# Shaping a Helical Minibinder Against a CBBY-like Protein

An arginine near the C-terminus of the CBBY-like protein from land plants (Embryophyta) places a positive charge on a helix that also carries phenylalanine, serine and leucine. This helix, a neighboring strand and another helix form the core of the site addressed here by a 65-residue minibinder, made of two helices joined by a loop.

Target sequence: MATVKISLSLASLSPSSSSSSIQSKLSPSFIPNAAPAKAVKLRFNGKSLRAKPMVYRSSRSVGVTCSASSSLTTLPSALLFDCDGVLVDTEKDGHRISFNDTFKERDLNVTWDVDLYGELLKIGGGKERMTAYFNKVGWPEKAPKDEAERKEFIAGLHKQKTELFMVLIEKKLLPLRPGVAKLVDQALTNGVKVAVCSTSNEKAVSAIVSCLLGPERAEKIKIFAGDVVPKKKPDPAIYNLAAETLGVDPSKCVVVEDSAIGLAAAKAAGMTCIVTKSGYTADEDFENADAVFDCIGDPPEERFDLAFCGSLLRKQFVS

Starting binder: MTALEQHRERMARRFAEEEAYFIRKHEEGYISEKVFNELMAELYQLERDFFIAINAAIEAERRAQ

Folding the sequences together gives this model.
Amino acid sequence: MATVKISLSLASLSPSSSSSSIQSKLSPSFIPNAAPAKAVKLRFNGKSLRAKPMVYRSSRSVGVTCSASSSLTTLPSALLFDCDGVLVDTEKDGHRISFNDTFKERDLNVTWDVDLYGELLKIGGGKERMTAYFNKVGWPEKAPKDEAERKEFIAGLHKQKTELFMVLIEKKLLPLRPGVAKLVDQALTNGVKVAVCSTSNEKAVSAIVSCLLGPERAEKIKIFAGDVVPKKKPDPAIYNLAAETLGVDPSKCVVVEDSAIGLAAAKAAGMTCIVTKSGYTADEDFENADAVFDCIGDPPEERFDLAFCGSLLRKQFVS
Amino acid sequence: MTALEQHRERMARRFAEEEAYFIRKHEEGYISEKVFNELMAELYQLERDFFIAINAAIEAERRAQ
Repeated sequence: MATVKISLSLASLSPSSSSSSIQSKLSPSFIPNAAPAKAVKLRFNGKSLRAKPMVYRSSRSVGVTCSASSSLTTLPSALLFDCDGVLVDTEKDGHRISFNDTFKERDLNVTWDVDLYGELLKIGGGKERMTAYFNKVGWPEKAPKDEAERKEFIAGLHKQKTELFMVLIEKKLLPLRPGVAKLVDQALTNGVKVAVCSTSNEKAVSAIVSCLLGPERAEKIKIFAGDVVPKKKPDPAIYNLAAETLGVDPSKCVVVEDSAIGLAAAKAAGMTCIVTKSGYTADEDFENADAVFDCIGDPPEERFDLAFCGSLLRKQFVS
Repeated sequence: MTALEQHRERMARRFAEEEAYFIRKHEEGYISEKVFNELMAELYQLERDFFIAINAAIEAERRAQ
């Protein structure tokens, strides 16, 4: 029997819950009695999810209990953010810029654009990238000729690049990705717990959170960074640690990731995962993601919000 | 129109809005056909159960008058 719990849950929520939740999602095209049948046909894999063309899909259908109204307002227990590629595009807007600033300060007449840096990222270390690049295009006139002295030259560049990267963060010259601050604020305002989960250097992650999101947000965000777990992504350990520490059910968590290894970690933790592709992860395999976007986005170009995150938690498995 | 009838109308709009939202996300390629079908299955079940419950409540209220 359909249960009538709407009045108990929604009536106690009173007039404000019945009207205020709707206004942000209203479309001028809504007609309660006239939902077009063709929209139903287009949404499903060659078959209507409604096995019959019954009128119940047009607003006169007998609907769901009070729990249906509650489900439309379902929120996660926590949002768990990766840092690199999610809060900021660390490689494209952080490290690449820091290398270029280093080259400019040293007067080396070198600039790594987005495409060139993407190719260099196939090499697994910053010193190695610079060495390989100079071996290919020629060493700067200012660089020594001796191989051992060249190693010291590269080490010096890398040290300076690392220092300039921290300066970018501290001076707020590394931009937050679109929509990050908005989604964090939506979560915090609605009592949804927020964490940042990264195996990147703890000092850098903490600086990104405190400097770019600001100290008020940072006080409310739990940070899991550095060597806090023995196994790195795609192992779920960091996400499991976050859920345990926050005291939340993994099945009520939504992870925001930019990479396939991060997606794999989130799914292995039993969590819902939204991918927001970053500058160098766009071509990775995201088939197992619950959704894939180019960014979170801000109005009027918003891609998703906290309400959408909640919607993903109420998926009904179909066979 | 009673408070229950007003609530029925508001929820009908919310169900239609949510349906249109998921259709748009799927058409834009943001969610897979599998995830879309799972979201829509739950949405339509919630819609069916809501209208069963609210219409029964409205009828009970009318009979009490």

The structures here are computational models, and every effect on binding is predicted, not measured.

At the start, binder Glu18 forms a salt bridge with that arginine, target Arg314. Also on helix 1, binder Met11, Arg14 and Phe15 gather around target Leu72. The binder's loop pairs with the target strand through a backbone hydrogen bond from its Tyr30 to target Val292, and helix 2 runs back past target Lys315, Ser71 and Ala68. Each design is made from, and compared with, the best one so far, called the baseline.

## Around the target's Arg314

The first design, H7E/E42G/L46I, is strongly favored by the calculation. On binder helix 2, Glu42 lay against target Arg314, whereas glycine only grazes Arg314 and Gln316. Binder Ile46 keeps leucine's contact with target Ser71 and adds Leu72, while position 7 stays at the fringe of target Ser69. The binder shifts, its Arg10 hydrogen-bonding to target Ser69 and its Gln45 meeting target Gln316. Removing a side chain may let helix 2 settle better, but no single change can be credited. This design becomes the baseline.

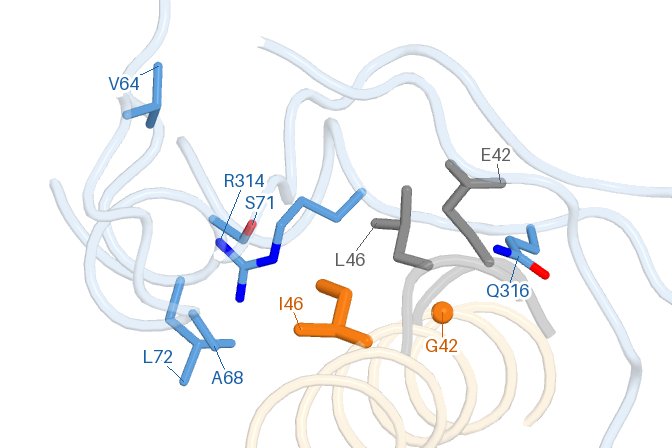
L46I and E42G near target Ser71, Leu72, Arg314 and Gln316, with old side chains gray, new ones orange and target residues blue. Throughout, dashed lines are the polar contacts of just the one model drawn; the text goes by what most predictions agree on, which may be fewer bonds.

G42Y is predicted to weaken binding. The tyrosine rests on target Arg314 and Phe317, where glycine offered little, but the binder shifts and its Glu38 and Gln45 lose hold of target Gln316, including a backbone hydrogen bond from Glu38. The ring seems to cost more nearby than it gains locally, so Gly42 stays.

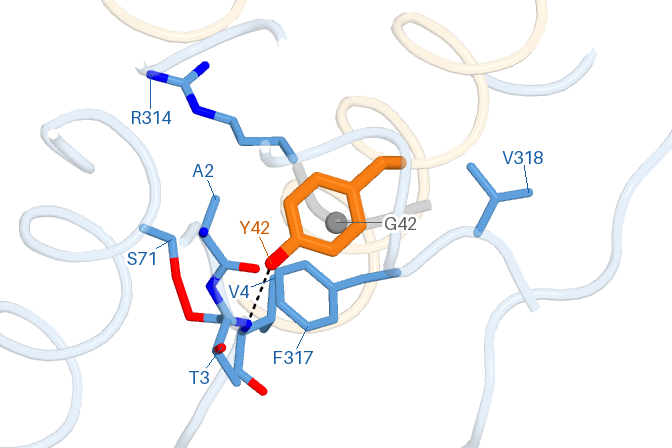
G42Y beside target Arg314, Phe317 and Val318.

E18D is computed to be highly unfavorable. Binder Glu18 pairs with target Arg314, but with aspartate the calculation finds no reliable placement for the binder, so no new contacts can be read. Aspartate keeps the charge and is one methylene shorter, which suggests that the salt bridge depends on reach.

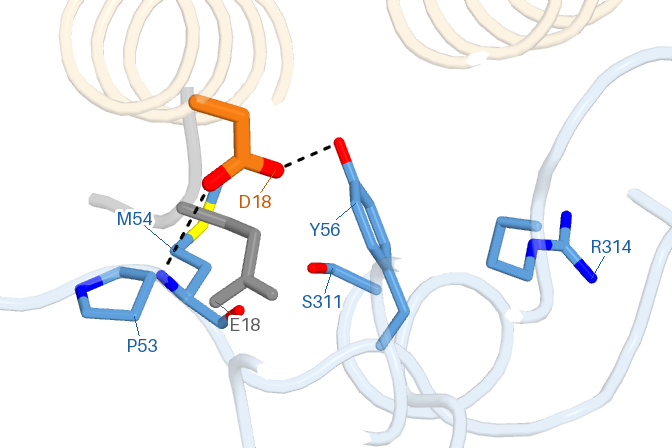
E18D with target Ser311 and Arg314.

## The flanks of the two helices

A16Y/E27Y/E38Y is strongly disfavored by the calculation. Binder Glu38 lay along target Lys315 through Val318 and made the backbone bond to Gln316. In the altered pose, Tyr38 retains only target Lys315. Binder Tyr16 merely brushes target Gln23, and position 27 still has no partner. Losing the target's tail is a plausible cause, though the three changes are not separated.

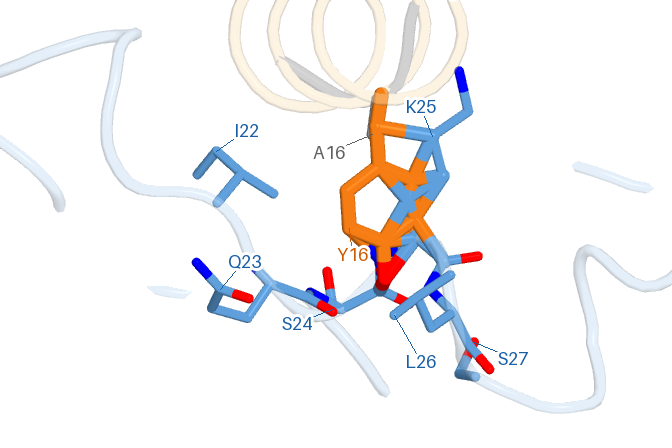
A16Y near target Gln23 and Leu26, with the old binder overlaid on the new pose.

R48Q leaves predicted binding essentially unchanged. Neither arginine nor glutamine at this helix 2 position holds a steady contact with the target, so the charge appears dispensable. The baseline keeps Arg48.

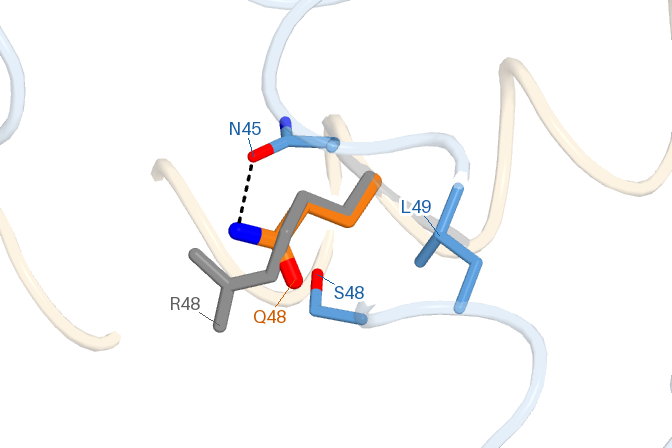
R48Q with target Asn45, Ser48 and Leu49, the old binder overlaid on the new pose.

F15Y/A16S/E47R is computed to be neutral. Binder Tyr15 covers target Leu72 as phenylalanine did, consistent with the shared ring doing the work. Binder position 16 remains free, and Arg47 reaches target Phe30 where glutamate had no steady partner. The pose differs without a net benefit, and the changes are dropped.

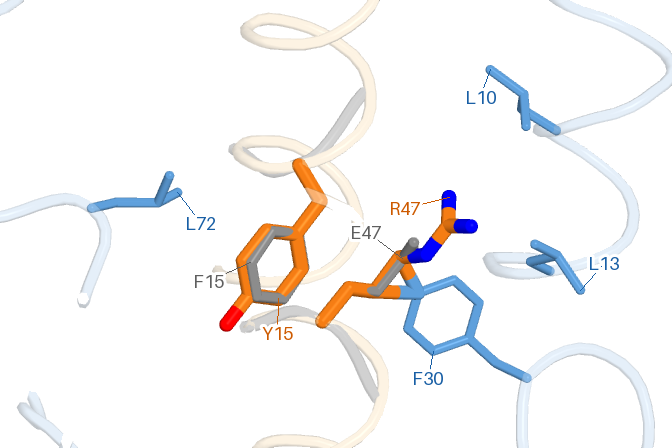
F15Y and E47R with target Leu72 and Phe30, the old binder overlaid on the new pose.

## In and around the binder's loop

The calculation disfavors A16F/L39I/I52G. Binder Leu39, early in helix 2, touches target Leu312 and Lys315, but isoleucine keeps only Lys315. Branching closer to the backbone may fit this nonpolar contact less well. Binder positions 16 and 52 make no steady contact before or after, although glycine at 52 could also destabilize the helix.

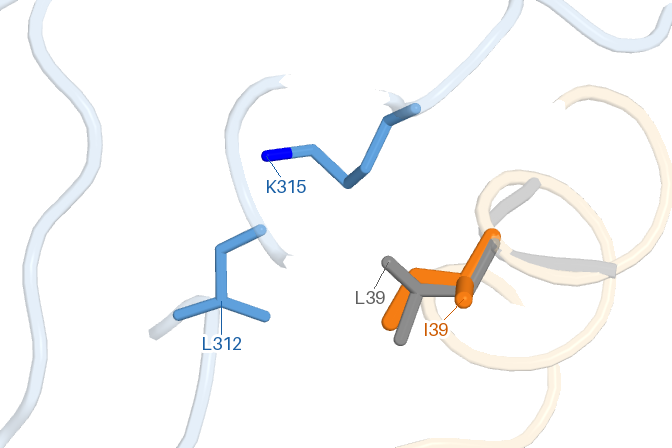
L39I against target Leu312 and Lys315, with the old binder overlaid on the new pose.

Y21F is predicted to weaken binding greatly. Both rings at this helix 1 position lie against target Phe308, yet the binder adopts a different pose. Only a hydroxyl has been removed, and the contacts do not explain why it matters so much.

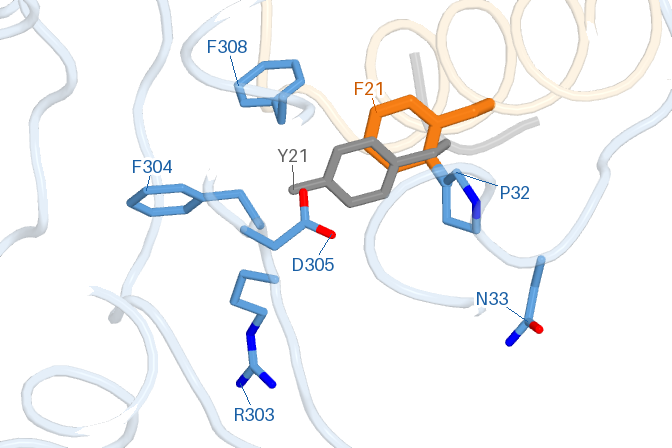
Y21F beside target Phe304 and Phe308.

G29L/E33H/L43A is also computed to be very unfavorable. In the binder's loop, position 29 skims target Val292 with either residue. Binder His33 gains a glancing contact with target Ser7 and Leu8, binder Ala43 loses leucine's faint touch on target Leu72, and the pose changes. Such marginal contacts explain little. The cost may lie within the binder, since glycine permits turns that leucine resists and alanine fills less space between helices.

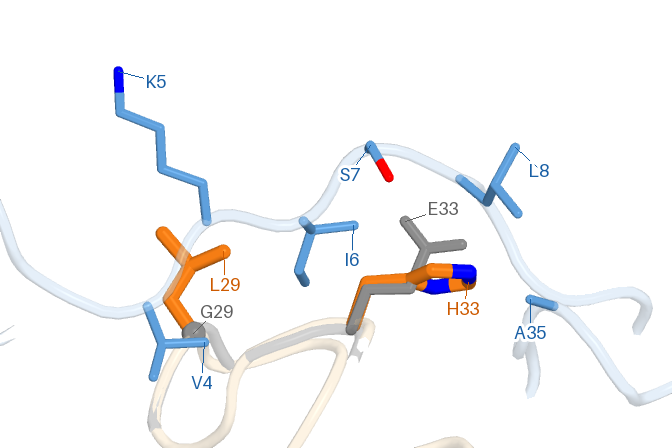
E33H and G29L near target Ser7 and Leu8, with the old binder overlaid on the new pose.

K25Y is predicted to strengthen binding. Near the end of helix 1, binder Lys25 lay on target Phe293 and hydrogen-bonded to the backbone of Arg303. Tyrosine preserves both interactions and also reaches target Phe308. An aromatic ring with a polar tip probably suits this pair of phenylalanines beside an accessible backbone. As the pose shifts, binder Phe51 meets target Val40 and binder Arg10 loses its bond to target Ser69. This design is the new baseline.

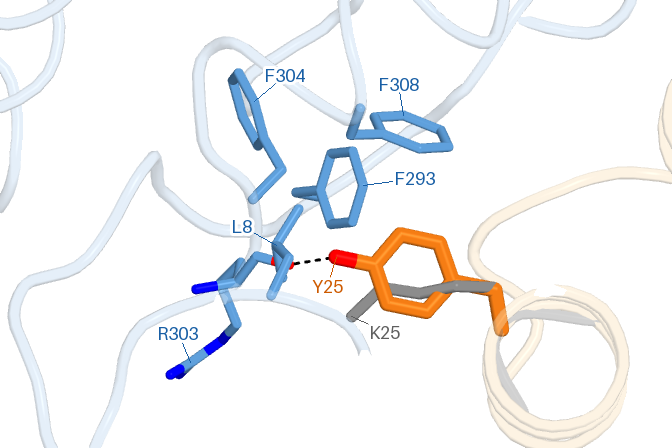
K25Y among target Phe293, Arg303 and Phe308, with the old binder overlaid on the new pose.

L39Y is heavily disfavored by the calculation. Binder position 39 gives up leucine's contacts with target Leu312 and Lys315, and in a different pose the tyrosine touches target Ser311 and hydrogen-bonds to Arg314. The new bond does not compensate. Both replacements tried here lose target Leu312, which points to a space shaped for leucine.

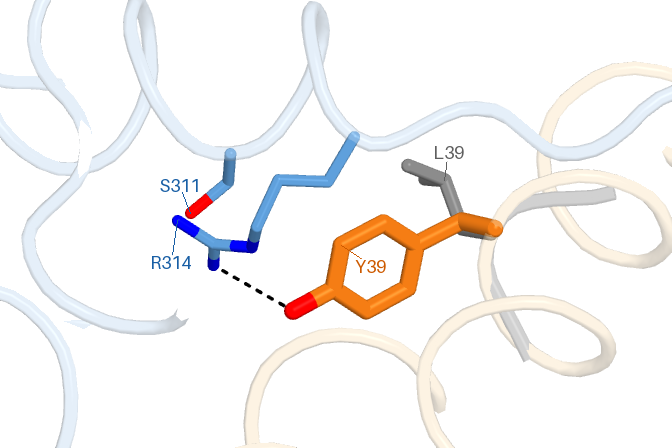
L39Y with target Ser311 and Arg314, the old binder overlaid on the new pose.

## The target helix from Ala68 to Leu72

L43M/F50L/A60M is computed to be unfavorable. On binder helix 2, Leu50 keeps phenylalanine's contact with target Ala68 and adds Leu72, while binder Met43 loses a light touch on that same leucine. Binder position 60 stays out of contact. The pose changes, and the contacts give no clear cause, though a smaller side chain at 50 may bury less surface.

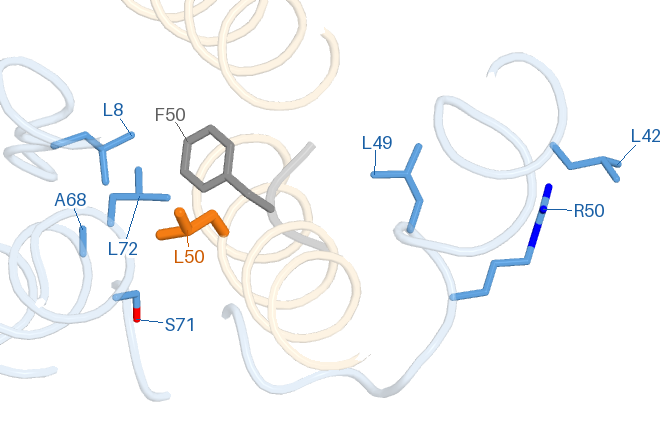
F50L near target Ala68, Ser71 and Leu72.

R14G/E33M/F36Y is predicted to weaken binding sharply. Binder Arg14 leaned on target Leu72, and binder Phe36 on target Leu26 and Phe30. In the new pose, neither replacement has a steady partner, and position 33 still has none. Glycine removes packing surface and can loosen a helix, while a hydroxyl may be unwelcome in a nonpolar patch. Either could contribute.

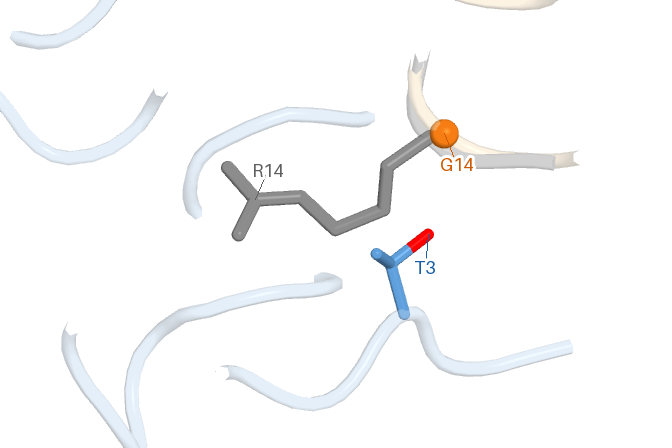
R14G with target Thr3, the old binder overlaid on the new pose.

## Acidic side chains along the binder

D49S makes no appreciable difference to predicted binding. Although the modelled pose differs, neither aspartate nor serine at this helix 2 position engages the target, which probably accounts for the tie. Asp49 is retained.

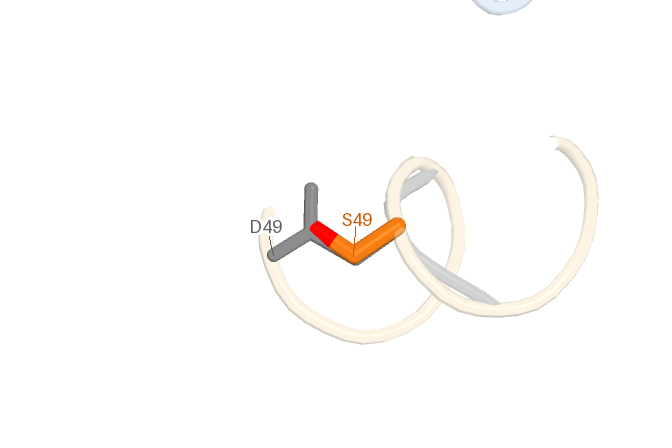
D49S, with the old binder overlaid on the new pose and no target residue near enough to draw.

The calculation is likewise indifferent to E9T. This helix 1 position lacks a steady target contact with either residue, so its charge seems to matter little. The pose again differs, a reminder that rearrangement alone need not signal a penalty. The baseline stands.

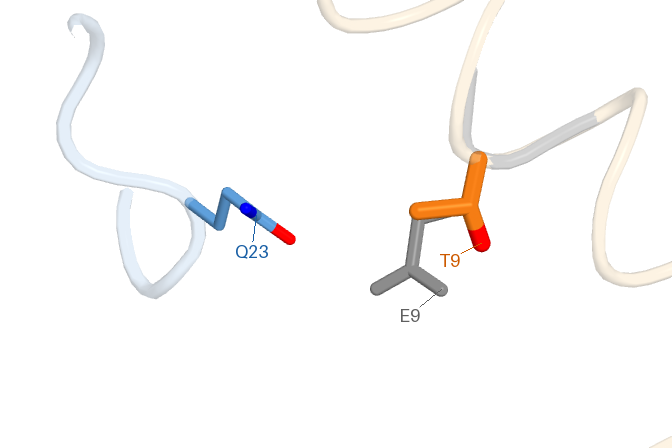
E9T with target Gln23, the old binder overlaid on the new pose.

## The contact faces of both helices

M11F/F22D/Y25R is computed to be strongly unfavorable. In a changed pose, binder position 11 trades target Ala68 and Ser69 for Leu72. Binder Asp22 scarcely reaches target Ser311, on which phenylalanine rested. Binder Arg25 only grazes target Phe293 and Arg303, losing Phe308 and the backbone hydrogen bond. Replacing two rings with charged groups probably strips away useful packing, though the individual costs are unknown.

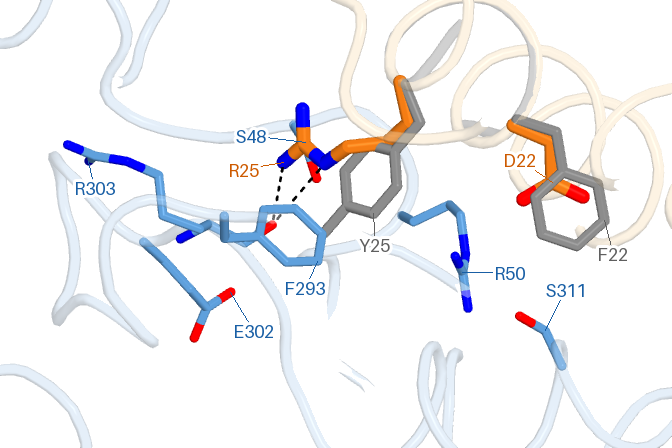
Y25R and F22D near target Phe293, Arg303 and Ser311, with the old binder overlaid on the new pose.

N37D/I46L/F50Y is neither favored nor disfavored by the calculation, and is not carried forward. The pose differs, but binder position 37 still brushes target Val318, and Tyr50 sits on target Ala68 as phenylalanine did. Restoring binder Leu46 keeps target Ser71 and gives up Leu72. Unless the other changes compensate, isoleucine's extra contact is not essential.

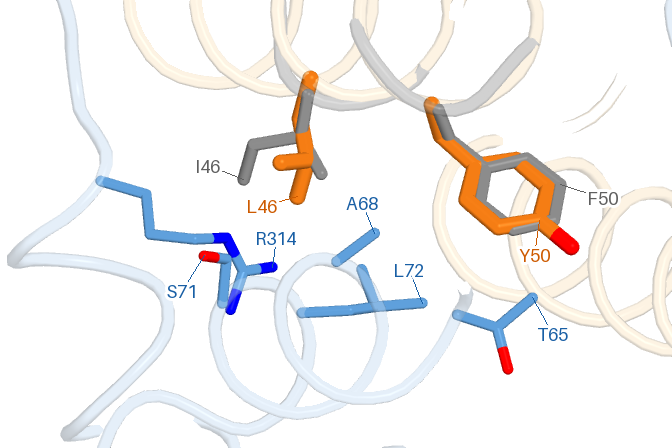
F50Y and I46L with target Ala68, Ser71 and Leu72, the old binder overlaid on the new pose.

## The interface as a whole

The best design carries H7E/K25Y/E42G/L46I. It is strongly favored over the starting binder by the calculation, and its interface is predicted with confidence.

Final binder: MTALEQERERMARRFAEEEAYFIRYHEEGYISEKVFNELMAGLYQIERDFFIAINAAIEAERRAQ

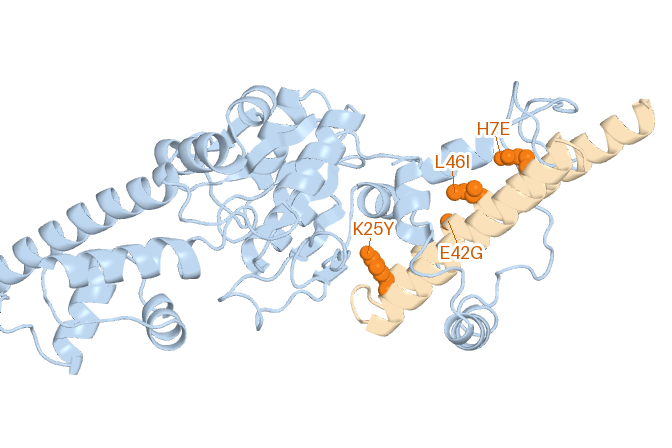
The final complex, with the target pale blue, the binder pale orange and side chains that differ from the start as orange spheres.

The predictions favor a binder that grips the target's C-terminal helix and the adjoining strand. Single changes give the clearest evidence. Binder position 18 calls for glutamate, long enough to pair with target Arg314. Tyrosine is preferred at binder position 21, against target Phe308, and at 25, where it spans target Phe293 and Phe308 and bonds to the Arg303 backbone. Binder position 39 suits leucine, against target Leu312 and Lys315, and at binder position 42 glycine is preferred to tyrosine.

Combined changes suggest, less firmly, keeping binder Phe22 on target Ser311, binder Arg14 on target Leu72, binder Phe36 on target Leu26 and Phe30, and binder Glu38 along target Gln316. The backbone pairing of binder Tyr30 with target Val292 is present at both start and finish, but that position is untested.

The calculation tolerates the polar replacements tried at binder positions 9, 48 and 49, and apparently either phenylalanine or tyrosine at 15 and 50. It argues against shortening the acid at 18, removing the hydroxyl at 21, or placing a bulky ring at 39 or 42, even when that ring makes new contacts of its own.